# Antibody variants against a UPF0235 protein

The target is UPF0235 protein SAMN05192558_10534, a small protein from Actinomycetes. The site spans several strands, their neighboring loops and a helix carrying both charged and hydrophobic side chains.

Target sequence: MVFRFGVRVKPGARKSKVGGRWTDALVVAVAAPAVEGKANEAVRRALAAAFGVRRQDIHIVTGDRGRDKVVEIDPPPDDAKSTLDRLLDER

The binder is an antibody Fv, starting from: VH: QVQLQESGPGLVKPSQTLSLTCSFSGFSLTSPGNGVGWIRQPSGKGLEWLAHIDGDDKKDYNPSLKSRLTISKDTSKNQVSLKITSVTAADTAVYFCAHLSLYYQSFDYWGQGTLVTVSS VL: DIQMTQSTSSLSASVGDRVTITCRASQSIGHNLNWYQQKPGKAVKLLIYYTDRLQSGVPSRFSGSGSGTDYTLTISSLQQEDFATYFCQQSGRKSLTFGQGTKLEIK

Computed backbone of the complex, before any changes:
Amino acid sequence: MVFRFGVRVKPGARKSKVGGRWTDALVVAVAAPAVEGKANEAVRRALAAAFGVRRQDIHIVTGDRGRDKVVEIDPPPDDAKSTLDRLLDER
Amino acid sequence: QVQLQESGPGLVKPSQTLSLTCSFSGFSLTSPGNGVGWIRQPSGKGLEWLAHIDGDDKKDYNPSLKSRLTISKDTSKNQVSLKITSVTAADTAVYFCAHLSLYYQSFDYWGQGTLVTVSS
Amino acid sequence: DIQMTQSTSSLSASVGDRVTITCRASQSIGHNLNWYQQKPGKAVKLLIYYTDRLQSGVPSRFSGSGSGTDYTLTISSLQQEDFATYFCQQSGRKSLTFGQGTKLEIK
């Protein structure tokens, strides 16, 4: 069982932040540079914190090398959809 | 505006390879946010996903058909191709290509479809 | 693979009726459920994605709900142009699967 959603990464931010909408994707701003391993790890940490899950439960299933990603939480928290909806509506 | 159009042979003999081309406009397969998928529909029946490809050249295939399917893209021509080997009458269907929205794995724009008949 | 079942293959209703079409997944797919409309001679059209999100350009009389294994598409006031076949599709696994469709006929 999976919980999947779209992510738009903004690398090189001053501070990591999860929130806001880019088209249909959740915006994830990370301080890490756009180096594949570092940015992806920073994205996983930021999403884990935002959803209240372990980093190892966060999987980037598509878009490993790009800003547009499909992310999966497995196992998903019970409040996964309501959390995503709240984060999409943030500024 | 997103548009897709399928082209195919119309008629294919059993055991041959079916080749299909999707020509599209309004998006590019140069980024991972966009994909193109193939879906087929036998007469009077439901829809069956076959394969899709994204801007990272990542390919996913229907596992029941994977040994017979090859999907590829030509980003300079805005084309995606599908080959199906060793066709039988069971492969007779209307074949659609569609834009895949990566974020929700939804096919948000479809071509009109092209009929392929497998017959002696 | 996840099997998607639309228990009703054909439905008749009148203009103005509230119509509900159901779809069931063989395993939990969370909110990874999309709805499509197919009319003869027309391109297939995405109506609803991610269970309850309305695709741009789709009339607001269409809505979706559900979670886990049970999903519904609702048309709040049926219009003559809504004669079509409706399919659900899951994306909760790498293998994408469709329901067999529900044909909606307008009296």

Every structure and binding verdict here comes from computation, not experiment. Numbering is sequential along each chain. Binder residues are marked VH or VL, and unmarked residues belong to the target. The starting design is the first running best.

1. Does the antibody bind better with VH lysine 58 to arginine and VL arginine 53 to glycine? Prediction: No, worse. VH Lys58 hydrogen-bonds to the target's Val61 backbone, and VL Arg53 forms a salt bridge with Asp85. Glycine cannot keep that bridge, but the candidate has no reliable pose to show which swap matters.

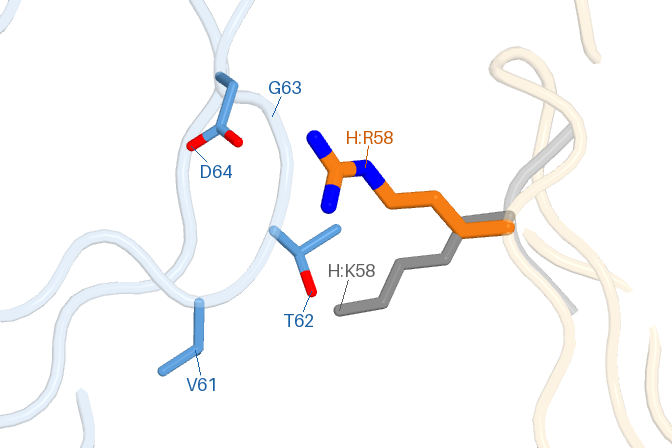
VH lysine 58 to arginine, overlaid on the earlier pose, with the old side chain gray, the new one orange and target Val61 through Asp64 blue. Throughout, dashed lines are the polar contacts of just the one model drawn; the description keeps to bonds found in a majority of the models.

2. How should VH tyrosine 103 to glutamine with VL arginine 53 to isoleucine rank against the running best? Prediction: Far below it. VH Tyr103 rests against Gly6, Ala25 and Asp68, and hydrogen-bonds to the last. Losing both its ring and the VL Arg53 charge may explain the drop, though the new pose is uncertain.

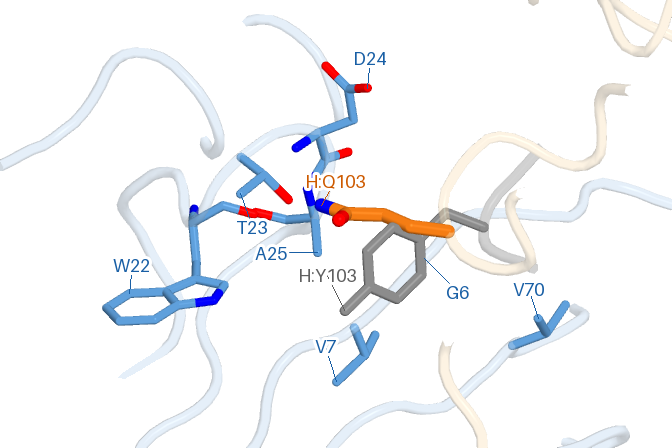
VH tyrosine 103 to glutamine, overlaid on the earlier pose, near target Gly6, Asp24 and Ala25.

3. Would VH tyrosine 103 to arginine and VL serine 28 to arginine strengthen the grip? Prediction: No, they weaken it greatly. VL Ser28 only grazes Met1. A flexible, charged side chain may be a poor substitute for the VH Tyr103 ring, but no dependable pose emerges to check this.

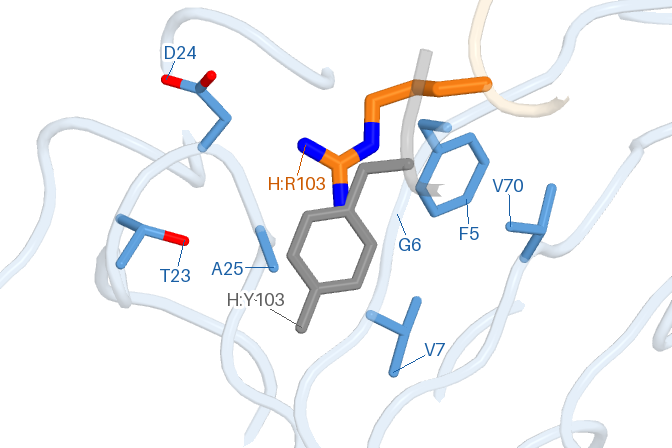
VH tyrosine 103 to arginine, near target Gly6, Asp24 and Ala25.

4. Is VL lysine 94 to asparagine expected to enhance or reduce affinity? Prediction: Reduce it sharply. VL Lys94 has no consistent target contact, and the candidate cannot be placed with confidence. The contacts do not explain this result.

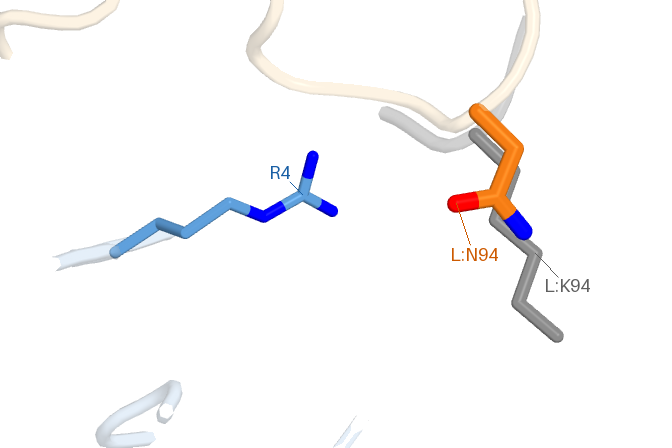
VL lysine 94 to asparagine, with target Arg4.

5. With VH glycine 33 to isoleucine and VL serine 91 to tryptophan, is the binder stronger or weaker? Prediction: Much stronger. VH Ile33 reaches Asp68, where glycine had no steady partner. VL Trp91 lies against Val2 and Arg4, replacing a hydrogen bond from the serine's backbone to Arg4, and VH Tyr104 now meets Phe5. The larger side chains probably fill unused space, though their contributions cannot be separated. Both swaps enter the running best.

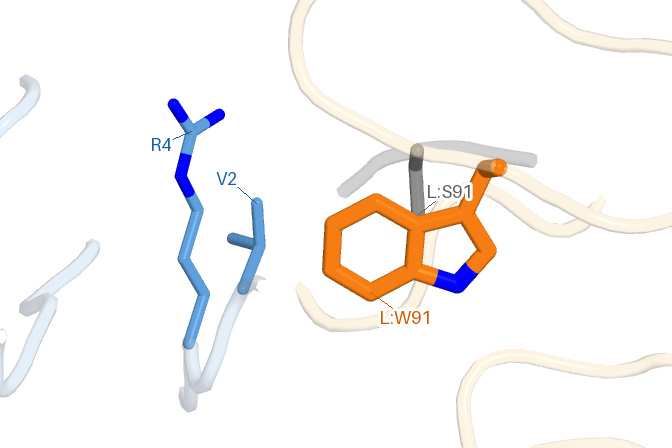
VL serine 91 to tryptophan, beside target Val2 and Arg4.

6. Does the antibody bind better with VH aspartate 56 to glutamate? Prediction: Yes, better. Aspartate only brushes Thr62 and Gly63, while glutamate hydrogen-bonds to the Gly63 backbone. The charge is unchanged, so the extra reach toward this loop is the likely benefit. The swap carries forward.

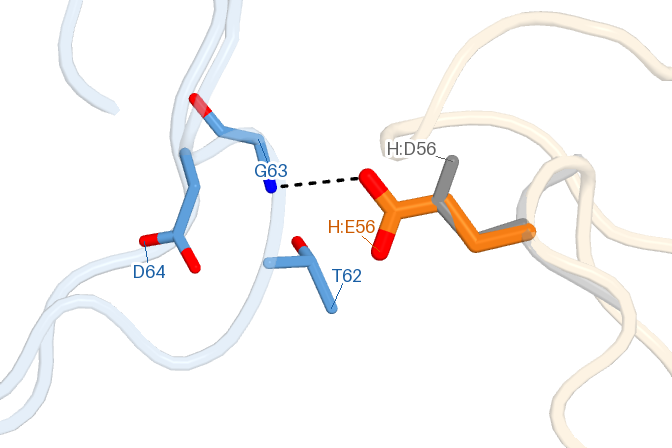
VH aspartate 56 to glutamate, beside target Thr62, Gly63 and Asp64.

7. Where does VL asparagine 32 to glutamine rank against the running best? Prediction: Far below it. Asparagine hydrogen-bonds to the Val2 backbone, whereas glutamine merely skims Val2 and Arg4. Despite gains elsewhere, VL Trp91 loses Val2 and VH Glu56 loses its Gly63 bond. The longer amide apparently fits this spot less well.

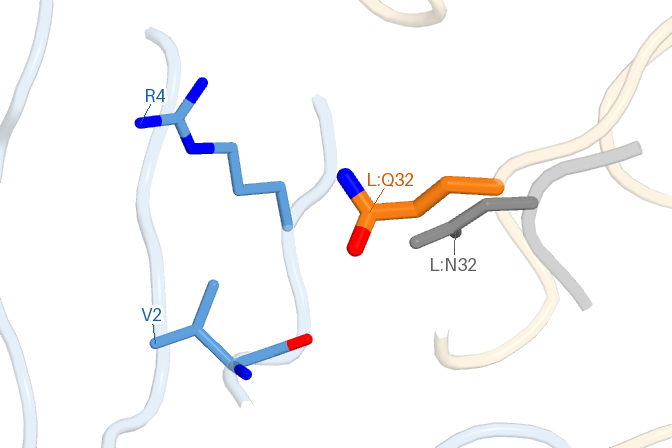
VL asparagine 32 to glutamine, beside target Val2 and Arg4.

8. Would VH isoleucine 33 to leucine and VL tyrosine 49 to glutamine tighten the grip? Prediction: No, they loosen it greatly. Leucine trades a light touch on Asp68 for packing against Arg4. VL Tyr49, a framework residue, packs against Asp24 and hydrogen-bonds to it, while glutamine just grazes Lys81. The antibody adopts a different pose, perhaps because that anchor is gone, but either swap could contribute.

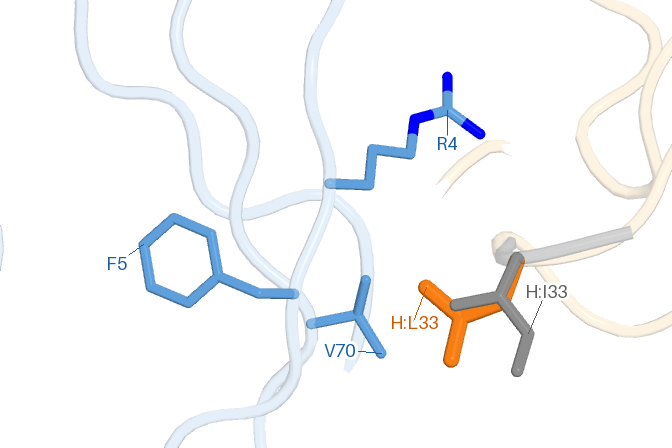
VH isoleucine 33 to leucine, with the old binder overlaid on the new pose, near target Arg4, Phe5 and Val70.

9. Should VH tyrosine 103 to phenylalanine with VL histidine 31 to tyrosine raise or lower affinity? Prediction: Lower it. Phenylalanine keeps Gly6 and Ala25 but exchanges Asp24 and Val70 for Asp68 and Lys69. VL Tyr31 retains Lys81 and adds Phe3. Meanwhile, the VH Glu56 bond to Gly63 and VL Trp91 packing against Val2 disappear, which may outweigh the gains.

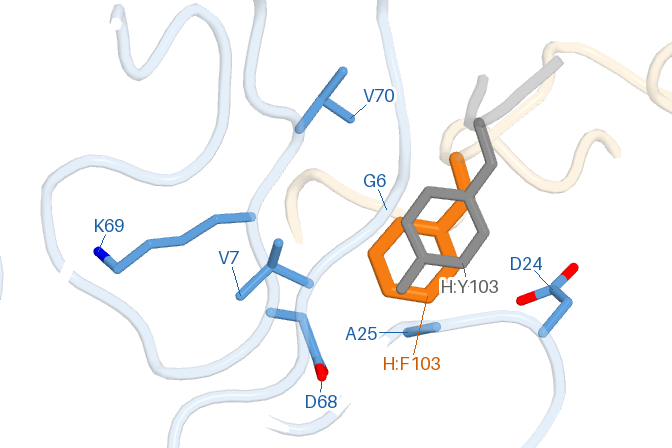
VH tyrosine 103 to phenylalanine, among target Gly6, Ala25, Asp68 and Lys69.

10. Does VL tyrosine 50 to leucine make a stronger or weaker binder? Prediction: Weaker. Both side chains rest on Lys81, so the cost may lie elsewhere. VH Tyr103 gains a bond to Asp68, but VH Pro32 and VH Glu56 lose their hold on the loop at Thr62 and Gly63.

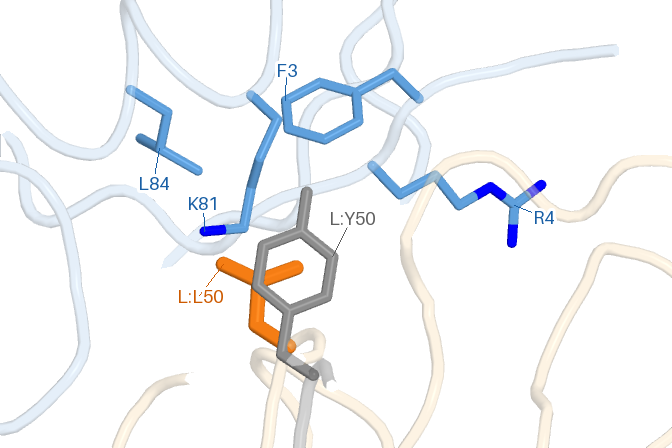
VL tyrosine 50 to leucine, near target Phe3, Arg4, Lys81 and Leu84.

11. Is binding better with VL tyrosine 49 to isoleucine and VL arginine 53 to glycine? Prediction: No, far worse. The tyrosine's hydrogen bond to Asp24 and the arginine's bridge to Asp85 vanish, and both replacements scarcely reach Lys81. The pose shifts, taking VH Tyr103 off Gly6 and Ala25. Together, those polar contacts seem to help position the antibody.

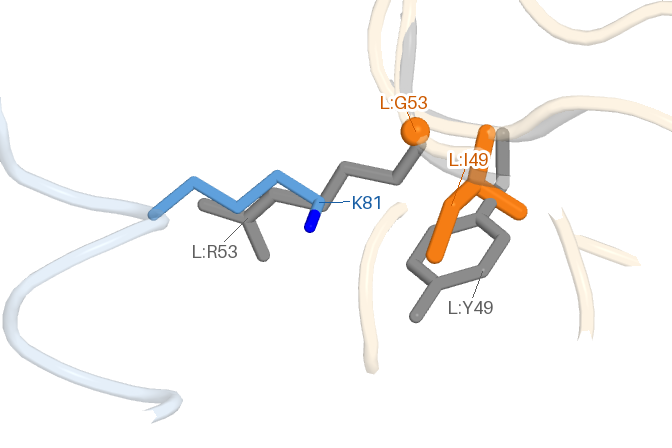
VL arginine 53 to glycine and VL tyrosine 49 to isoleucine, with the old binder overlaid on the new pose, near target Lys81.

12. How does VH glutamate 56 to histidine with VH leucine 102 to tyrosine rank? Prediction: Far below the running best. Histidine gives up the Gly63 bond and finds no lasting partner. Tyrosine leans on Arg4, whereas leucine lightly touched Val70. The pose changes, which could reflect the lost bond, the added bulk or both.

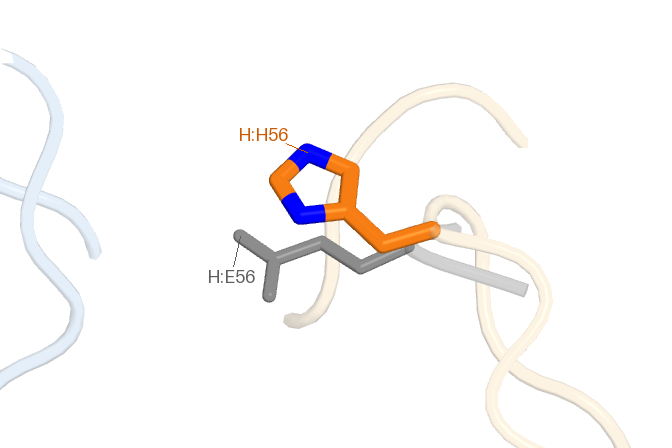
VH glutamate 56 to histidine, with the old binder overlaid on the new pose and no target residue close enough to draw.

13. Would VH glutamate 56 to aspartate and VL arginine 53 to aspartate strengthen the grip? Prediction: No, they weaken it sharply. VH Asp56 still bonds to Gly63 here, although it undoes an earlier favorable swap. VL Asp53 bridges to Lys81 but puts negative charge beside Asp85, the arginine's former partner. That repulsion plausibly hurts, as may the loss of the VL Tyr49 bond to Asp24.

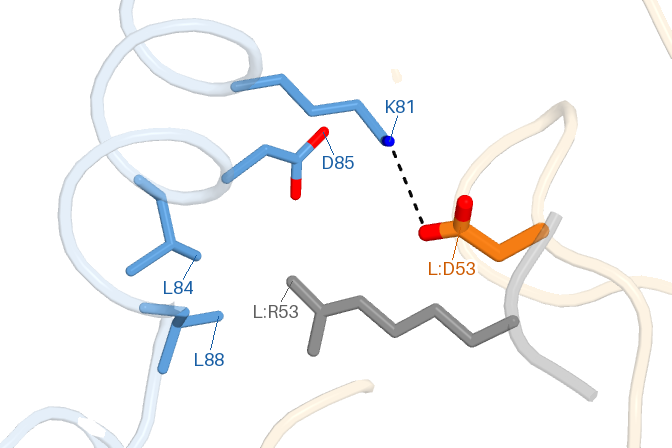
VL arginine 53 to aspartate, beside target Lys81, Leu84, Asp85 and Leu88.

14. Are VL histidine 31 to glutamine and VL arginine 53 to serine expected to enhance or reduce affinity? Prediction: Reduce it greatly. Glutamine preserves the histidine's packing against Lys81. Serine hydrogen-bonds to Lys81 but cannot replace the Asp85 salt bridge, and VL Tyr49 again loses its Asp24 bond. This hints that a short polar side chain is insufficient, though the swap is not tested alone.

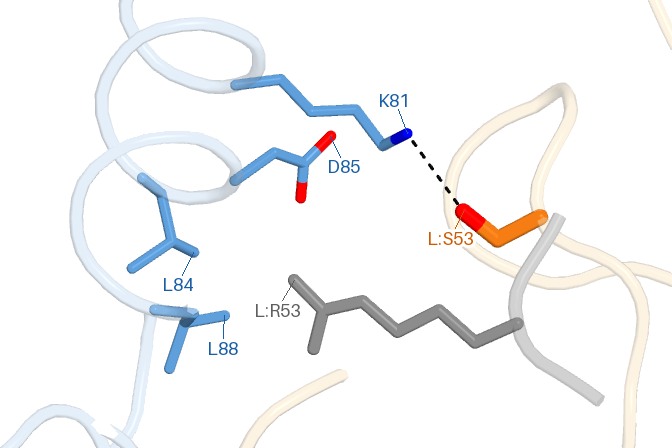
VL arginine 53 to serine, beside target Lys81, Leu84, Asp85 and Leu88.

15. With VH aspartate 54 to glutamine and VH tyrosine 104 to phenylalanine, is the binder stronger or weaker? Prediction: Stronger. Glutamine, like aspartate, only brushes Thr62. Phenylalanine keeps Phe5 and adds Leu84, hydrophobic neighbors that may prefer a ring without a hydroxyl. The backbones of VH Pro32 and VL Tyr50 also gain hydrogen bonds to Thr62 and Lys81, respectively. Neither swap can take sole credit, and both join the running best.

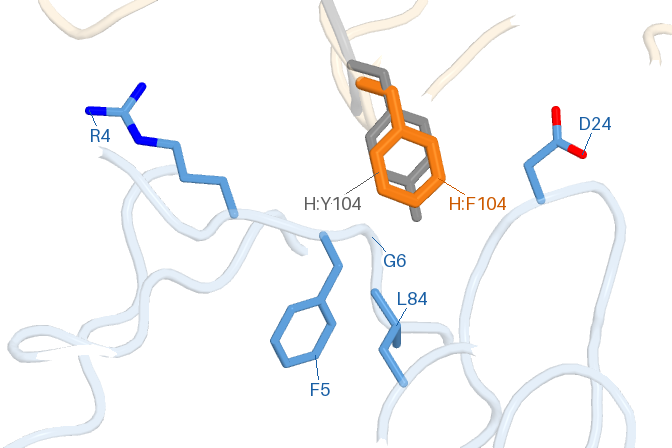
VH tyrosine 104 to phenylalanine, near target Phe5, Asp24 and Leu84.

16. Does the antibody bind better with VL aspartate 52 to serine? Prediction: No, far worse. Serine removes a like-charge encounter with Asp85, but the salt bridge to Lys81 becomes an ordinary hydrogen bond, and VL Tyr50 loses its backbone bond to that lysine. Pairing with Lys81 seems to matter more than avoiding Asp85.

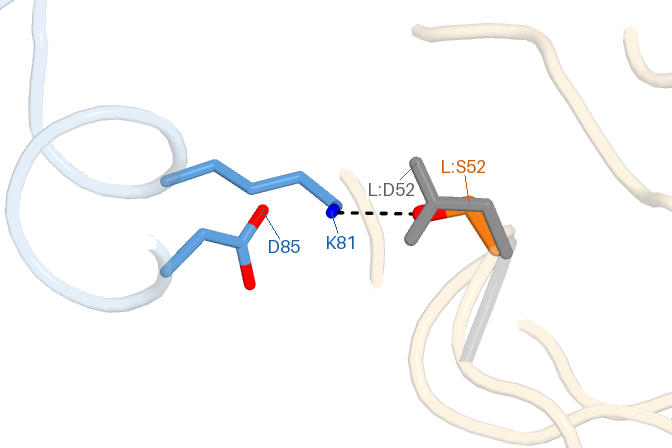
VL aspartate 52 to serine, beside target Lys81 and Asp85.

17. Where does VH isoleucine 33 to glutamine with VL aspartate 52 to leucine rank? Prediction: Far below the running best. The swaps remove the isoleucine that lies against Asp68 and the charge that pairs with Lys81. The lost charge is a plausible cause, given the previous candidate, but the pose is too uncertain to tell.

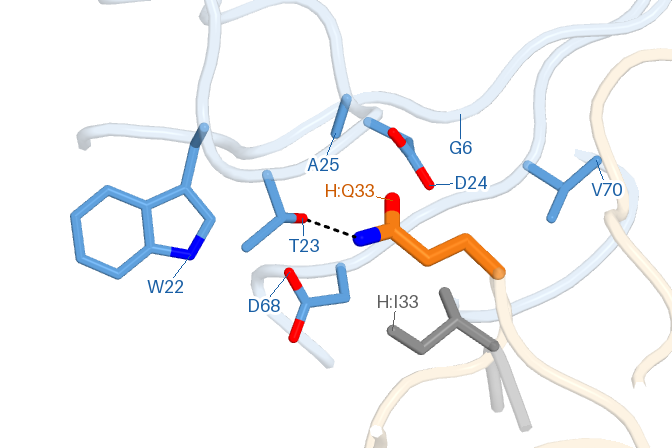
VH isoleucine 33 to glutamine, with target Ala25, Asp68 and Val70.

Candidate 15 is the best overall, with a confidently modelled interface and far better predicted binding than the start. It carries VH Ile33, VH Gln54, VH Glu56, VH Phe104 and VL Trp91.

Final sequence: VH: QVQLQESGPGLVKPSQTLSLTCSFSGFSLTSPINGVGWIRQPSGKGLEWLAHIQGEDKKDYNPSLKSRLTISKDTSKNQVSLKITSVTAADTAVYFCAHLSLYFQSFDYWGQGTLVTVSS VL: DIQMTQSTSSLSASVGDRVTITCRASQSIGHNLNWYQQKPGKAVKLLIYYTDRLQSGVPSRFSGSGSGTDYTLTISSLQQEDFATYFCQQWGRKSLTFGQGTKLEIK

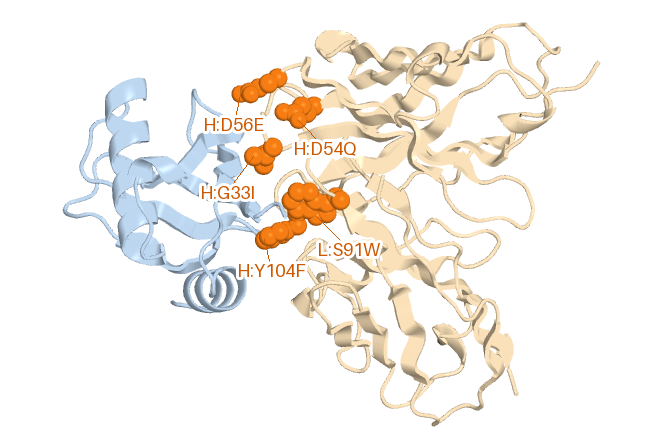
The final complex, with the target pale blue, the binder pale orange and side chains that differ from the start as orange spheres.

What does this target want from a binder? Across the strands and their edges, the predictions favor substantial packing side chains: VH Tyr103 over Gly6 and Ala25, VH Phe104 against Phe5 and the helix's Leu84, VH Ile33 against Asp68, and VL Trp91 against Val2 and Arg4. Along the helix they favor complementary charges, with VL Asp52 pairing with Lys81 and VL Arg53 with Asp85 and Asp89, beside an aromatic VL Tyr50. At the loops they favor hydrogen-bonding groups of suitable length: VH Glu56 for Gly63, VL Asn32 for Val2 and VL Tyr49 for Asp24.

The predictions argue against removing those charges, trading the rings for nonaromatic side chains, lengthening VL Asn32 or, for reasons unexplained, swapping VL Lys94 for asparagine. Many of these preferences rest on paired swaps, so the clearest evidence is at VH position 56 and VL positions 32, 50, 52 and 94, each changed on its own.